The target is a bacterial peroxidase-related enzyme.

Target sequence: MTWIRTIPWDEAEGELRQAYDWQAASLGEPAEFTRLGSLYPPIVDERLRLYRTVEHCPSSLSPTERQLACYVTSLLNDTPHCGSGLRHKLLGLGLDPALLDAVEARPEEAATGDERLDAICGYAAVLTRSPGAVAEADLARLRSFGLDDLDLVDLNNLVAYYNYINRVANGLGLRTTLNPHEATHAVPPAP

Starting nanobody sequence: EVQLVESGGGVVQPGGSLRLSCAASGFTFGIGVMYWYRQAAGIERELIASITNVGYTEYVDSVKGRFTISRDNSENTMYLQMNSLRAEDTGLYYCATIISLFSDFVGVWGQGTLVTVSS

All structures and effects on binding described here are computed predictions, not measurements.

## Step 1: S100T/F102L

With S100T/F102L in the binder's CDR3, the modelled interface improves, and this design becomes the parent, the base for further mutations. T100 rests against target K89, which serine only grazed. L102 gives up target W22 and H56 but keeps Y51, R52, E55 and the backbone hydrogen bond to K89. Nearby, binder S103 gains a hydrogen bond to target R47 and contact with Y161, while binder D104 gains a salt bridge to R47. The smaller leucine may let the loop settle, though either mutation could be responsible.

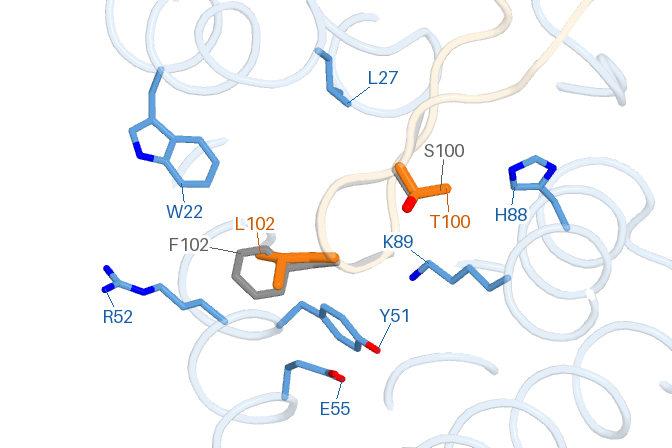
S100T/F102L near target W22, Y51, R52 and K89, with old side chains gray, new ones orange and target residues blue. Here and below, any dashes link polar atoms that lie close in one sampled model; a bond that most other predictions lack is treated as absent in the text.

## Step 2: F105W

The CDR3 mutant F105W is predicted to bind better and becomes the parent. Phenylalanine touched target H81 and G85. Tryptophan keeps both, extends to S84, T176 and T177, and hydrogen-bonds to the H81 backbone. The gain plausibly comes from the indole's broader face and its NH donor, which phenylalanine lacks.

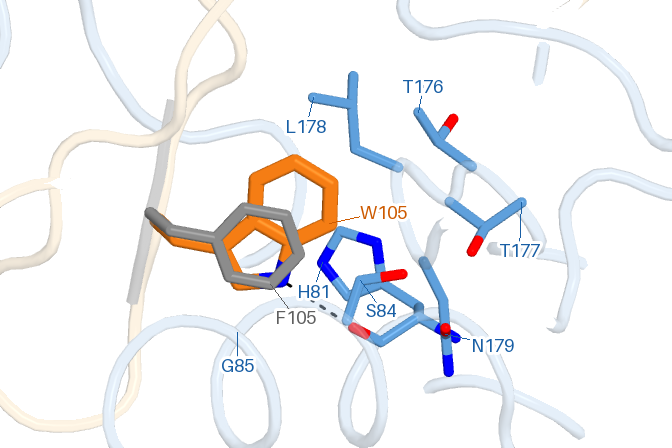
F105W with target H81, S84, G85, T176 and T177.

## Step 3: T52I/T100L

T52I/T100L is far inferior by the score, so the parent stays. In the parent, T52 of CDR2 lies against target L91, and binder T100 against target K89. The mutant cannot be placed reliably on the target, so its contacts are unknown. One or both sites may lack room for a larger, purely nonpolar side chain.

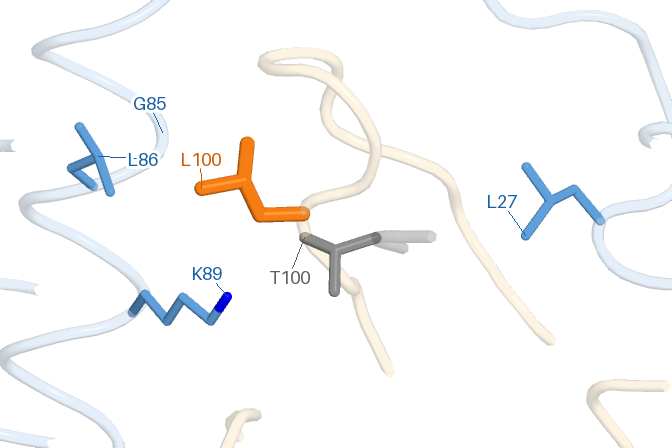
T100L beside target L27, G85, L86 and K89.

## Step 4: I98V/I99T

When CDR3 takes I98V/I99T, the modelled interface deteriorates, and the pair is dropped. V98 still touches target H88 and L178 but lacks the backbone hydrogen bond to H88. T99 stays on target L27 and adds a hydrogen bond to its backbone, while binder N53 loses its packing against target G92. The new bond apparently does not repay these losses and the reduced hydrophobic bulk.

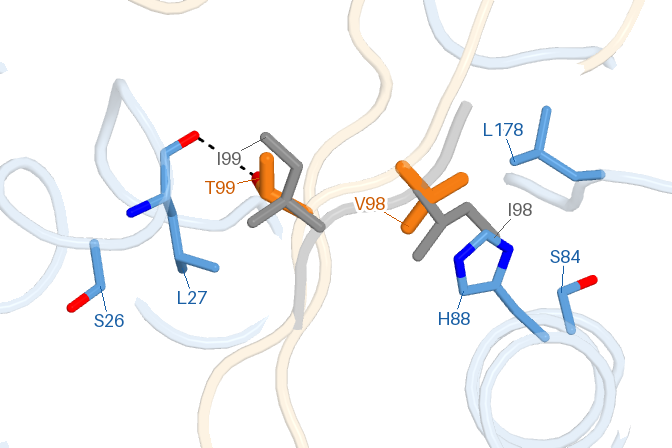
I98V/I99T with target L27, H88 and L178.

## Step 5: I99L/L101F

I99L/L101F leaves predicted binding essentially unchanged, and the parent is retained. L99 meets target L27 as isoleucine did. F101 keeps leucine's contacts with target W22, Q23, S26 and L27 and also reaches L48. This patch seems to tolerate hydrophobic exchanges, although opposing effects could be cancelling.

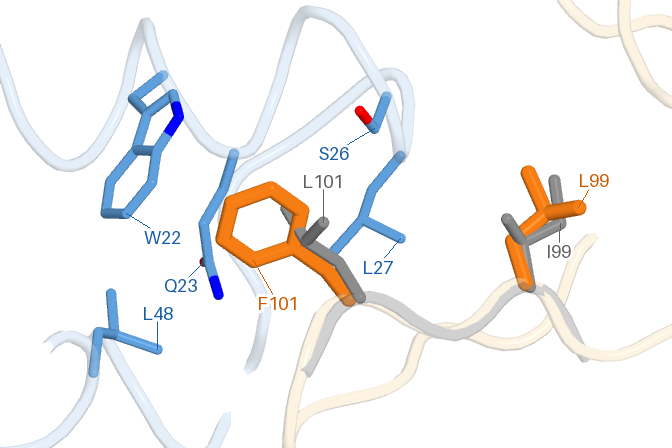
I99L/L101F near target W22, Q23, S26, L27 and L48.

## Step 6: D104G

The D104G design is predicted to bind worse and is set aside. Aspartate formed hydrogen bonds to target Q23 and T34 and a salt bridge to R47, whereas glycine merely brushes target L27 and A31. The binder shifts: its Y37 gains a hydrogen bond to the backbone of target P180, but its E58 loses a salt bridge to target R87, among other changes. This suggests that the carboxylate helps fix the position of the whole nanobody.

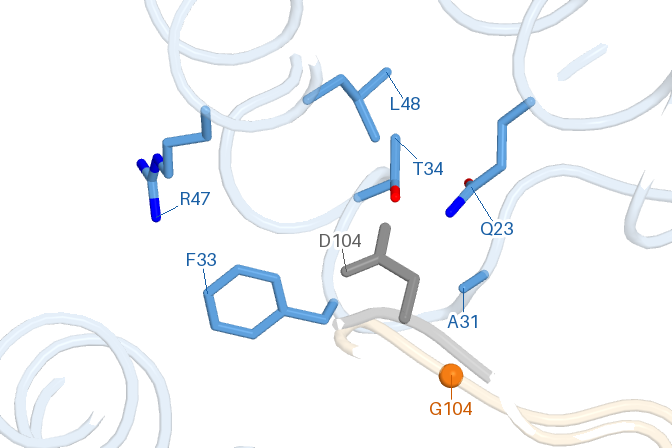
D104G among target Q23, A31, T34 and R47.

## Step 7: G32R

G32R, in CDR1, is inferior by the score and is not kept. Arginine, like glycine, makes only marginal contact with target H88, and binder Y56 loses its contact with target L95. The contacts explain little, beyond showing that the added bulk and charge find no partner.

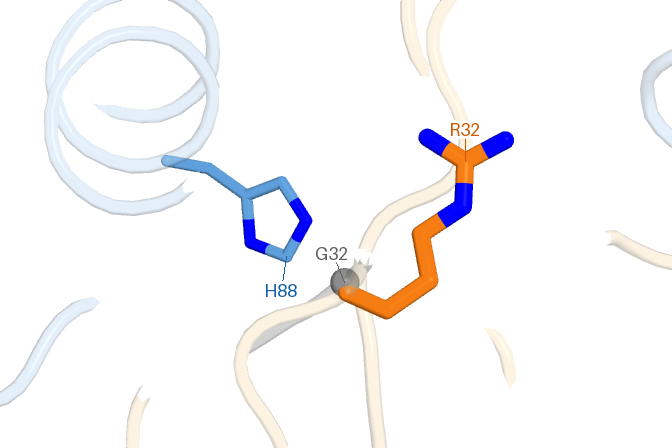
G32R near target H88.

## Step 8: Y35L/T97Y

Under Y35L/T97Y the modelled interface deteriorates sharply, and the parent stands. Y35 of CDR1 hydrogen-bonded to target H88; leucine touches H88 and L178 but has no hydroxyl to offer. Y97 of CDR3, despite its size, hardly reaches target L178. Binder I98 also loses its backbone bond to H88, and binder W105 its contact with target S84. Lost hydrogen bonding around H88 is a likely cause, but the mutations' effects cannot be separated.

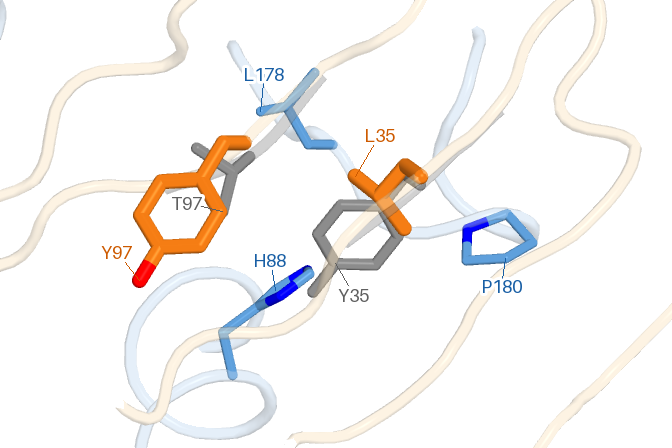
Y35L/T97Y with target H88, L178 and P180.

## Step 9: V33H

With V33H in CDR1, the nanobody is predicted to bind much worse, so valine stays. Both side chains contact target H88 and L91, and the contacts alone do not explain the drop. A larger, polar ring may fit poorly where a compact hydrophobic group sat.

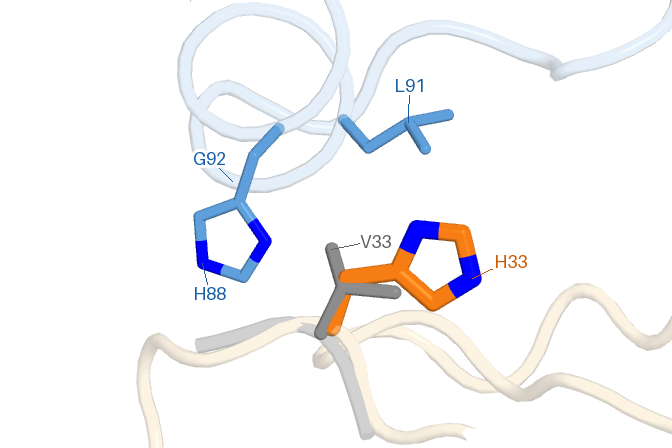
V33H beside target H88, L91 and G92.

## Step 10: W105Y/G107K

The CDR3 pair W105Y/G107K is inferior to the parent by the score and is discarded. Y105 hydrogen-bonds to both the backbone and side chain of target H81, but trades S84, T176 and T177 for L178. K107 also lies on target L178, which binder W109 no longer contacts. Reduced ring coverage or the lysine's intrusion could account for the result.

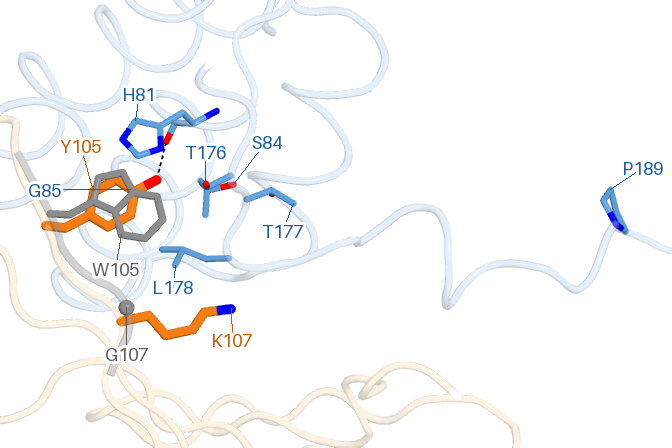
W105Y/G107K near target H81, S84, T176, T177 and L178.

## Step 11: I99T/W105F

Combining I99T/W105F makes the modelled interface deteriorate, and neither mutation is carried forward. T99 again bonds to the backbone of target L27. F105 touches target L178 but loses S84, T176, T177 and the H81 hydrogen bond, and binder I98 loses its backbone bond to target H88. Reversing step 2 probably contributes, leaving the threonine's share uncertain.

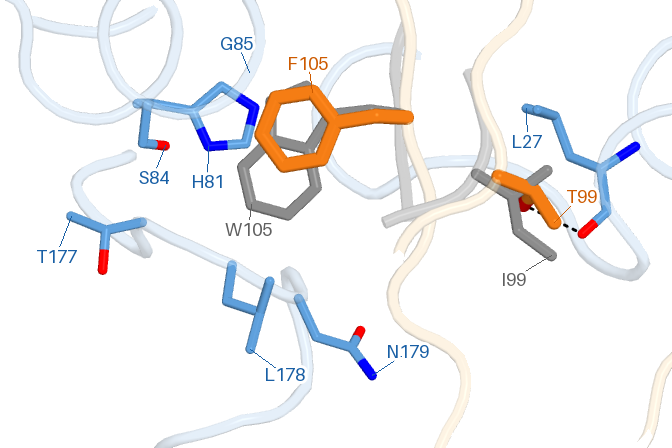
I99T/W105F with target L27, H81, S84, T177 and L178.

## Step 12: Y56S/D104S

Y56S/D104S is predicted to bind far worse, leaving the parent in place. The parent's Y56, in CDR2, covers target L95, D96 and P97, while its D104 engages target Q23, T34 and R47. No dependable binding arrangement emerges for the mutant. Serine supplies neither an aromatic surface nor a charge, so separate anchors may be failing together.

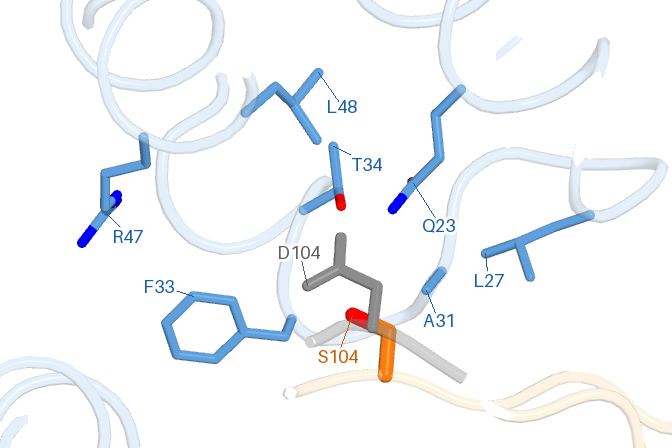
D104S among target Q23, A31, T34 and R47.

## Step 13: I98V/W105F

By the score, I98V/W105F is inferior, and the parent is kept. This time V98 preserves isoleucine's contacts, including the backbone bond to target H88. F105 falls back to target H81 and G85, without a hydrogen bond. Together with step 2, this points to the loss of tryptophan, though a cost from valine is not excluded.

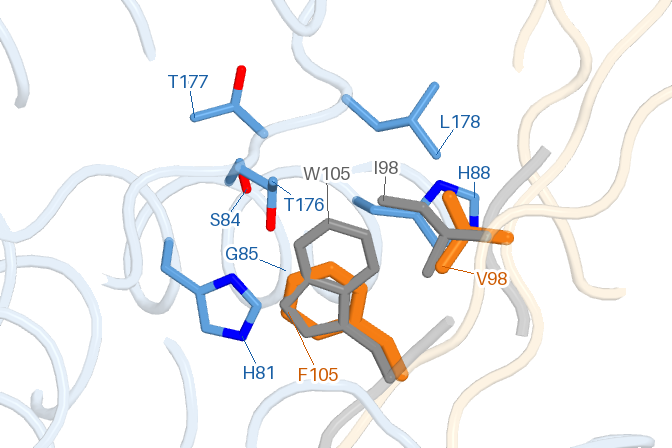
I98V/W105F near target H81, G85, H88 and L178.

## Step 14: L101F/G107I

With L101F/G107I, the nanobody is predicted to bind better, and this design becomes the parent. F101 contacts target W22, Q23, S26 and L27, just as leucine did. G107 grazed target E29, and I107 only skims T177 and L178. In the binder's framework, L47 gains contact with target N179, while W109 leaves target L178. These modest changes do not clearly explain the gain. L101F brought no net benefit alongside I99L in step 5, which hints at a role for I107, but neither mutation is tested alone.

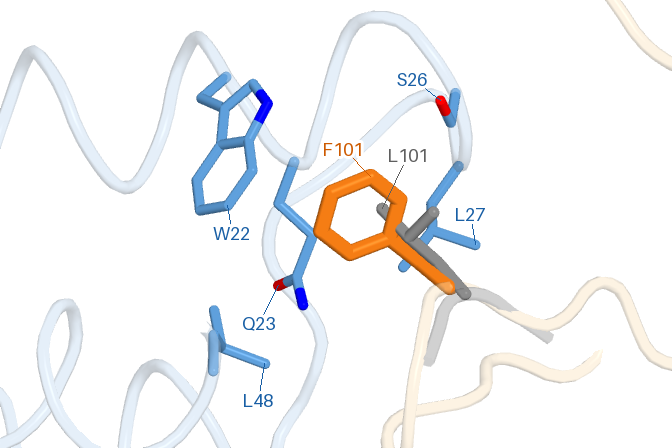
L101F with target W22, Q23, S26, L27 and L48.

## Step 15: Y56F/E58F

After Y56F/E58F in CDR2, the modelled interface deteriorates, and the pair is rejected. F56 keeps target D96 and P97 but loses L95. E58 touched target P97 and formed a salt bridge with R87, whereas F58 only brushes target H181. Binder I107 gains contact with target L178, but binder L47 and W105 lose target N179 and T177, respectively. Removing the glutamate ends its close approach to the like-charged target D101, yet that relief seems not to offset the losses.

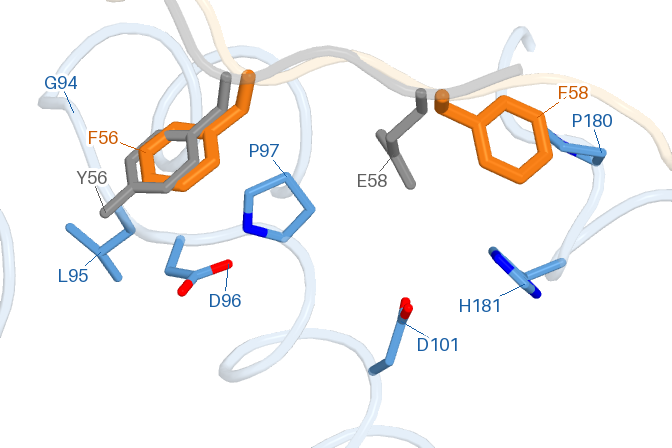
Y56F/E58F near target L95, D96, P97, D101 and H181.

## What the predictions favor

The best design comes from step 14 and carries S100T/L101F/F102L/F105W/G107I, all in CDR3. It is predicted to bind far better than the starting nanobody, and its interface is modelled with confidence.

Final sequence: EVQLVESGGGVVQPGGSLRLSCAASGFTFGIGVMYWYRQAAGIERELIASITNVGYTEYVDSVKGRFTISRDNSENTMYLQMNSLRAEDTGLYYCATIITFLSDWVIVWGQGTLVTVSS

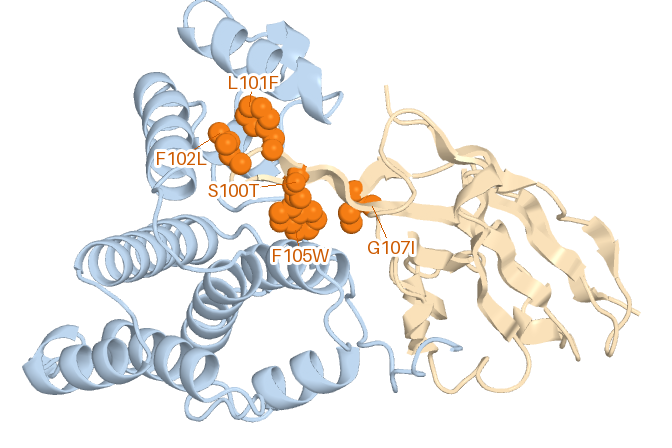
The final complex, with the target pale blue, the binder pale orange and side chains that differ from the start as orange spheres.

In CDR3, the clearest preferences are tryptophan at 105, spanning target H81, S84, G85, T176 and T177, and aspartate at 104, facing target Q23, T34 and R47. Binder S103 extends that polar network to target R47 and Y161. Hydrophobic side chains at binder 99, 101 and 106 cover target L27. Binder T100, F101, L102 and I107 are favored as members of pairs, so their individual worth is unresolved.

Around target H88 and L91, the predictions favor keeping the binder's compact V33, its hydrogen-bonding Y35, and I98 with its backbone bond. In CDR2, they favor tyrosine at 56 over the target's L95 to P97 loop and an acidic residue at 58 for target R87. Of these, only V33 is tested singly.

The changes to avoid are histidine at binder 33, arginine at 32, removal of the carboxylate at 104 and a smaller ring at 105, along with the pairs T52I/T100L, Y35L/T97Y and Y56S/D104S. In these models, an added hydrogen bond does not rescue a design that gives up established packing.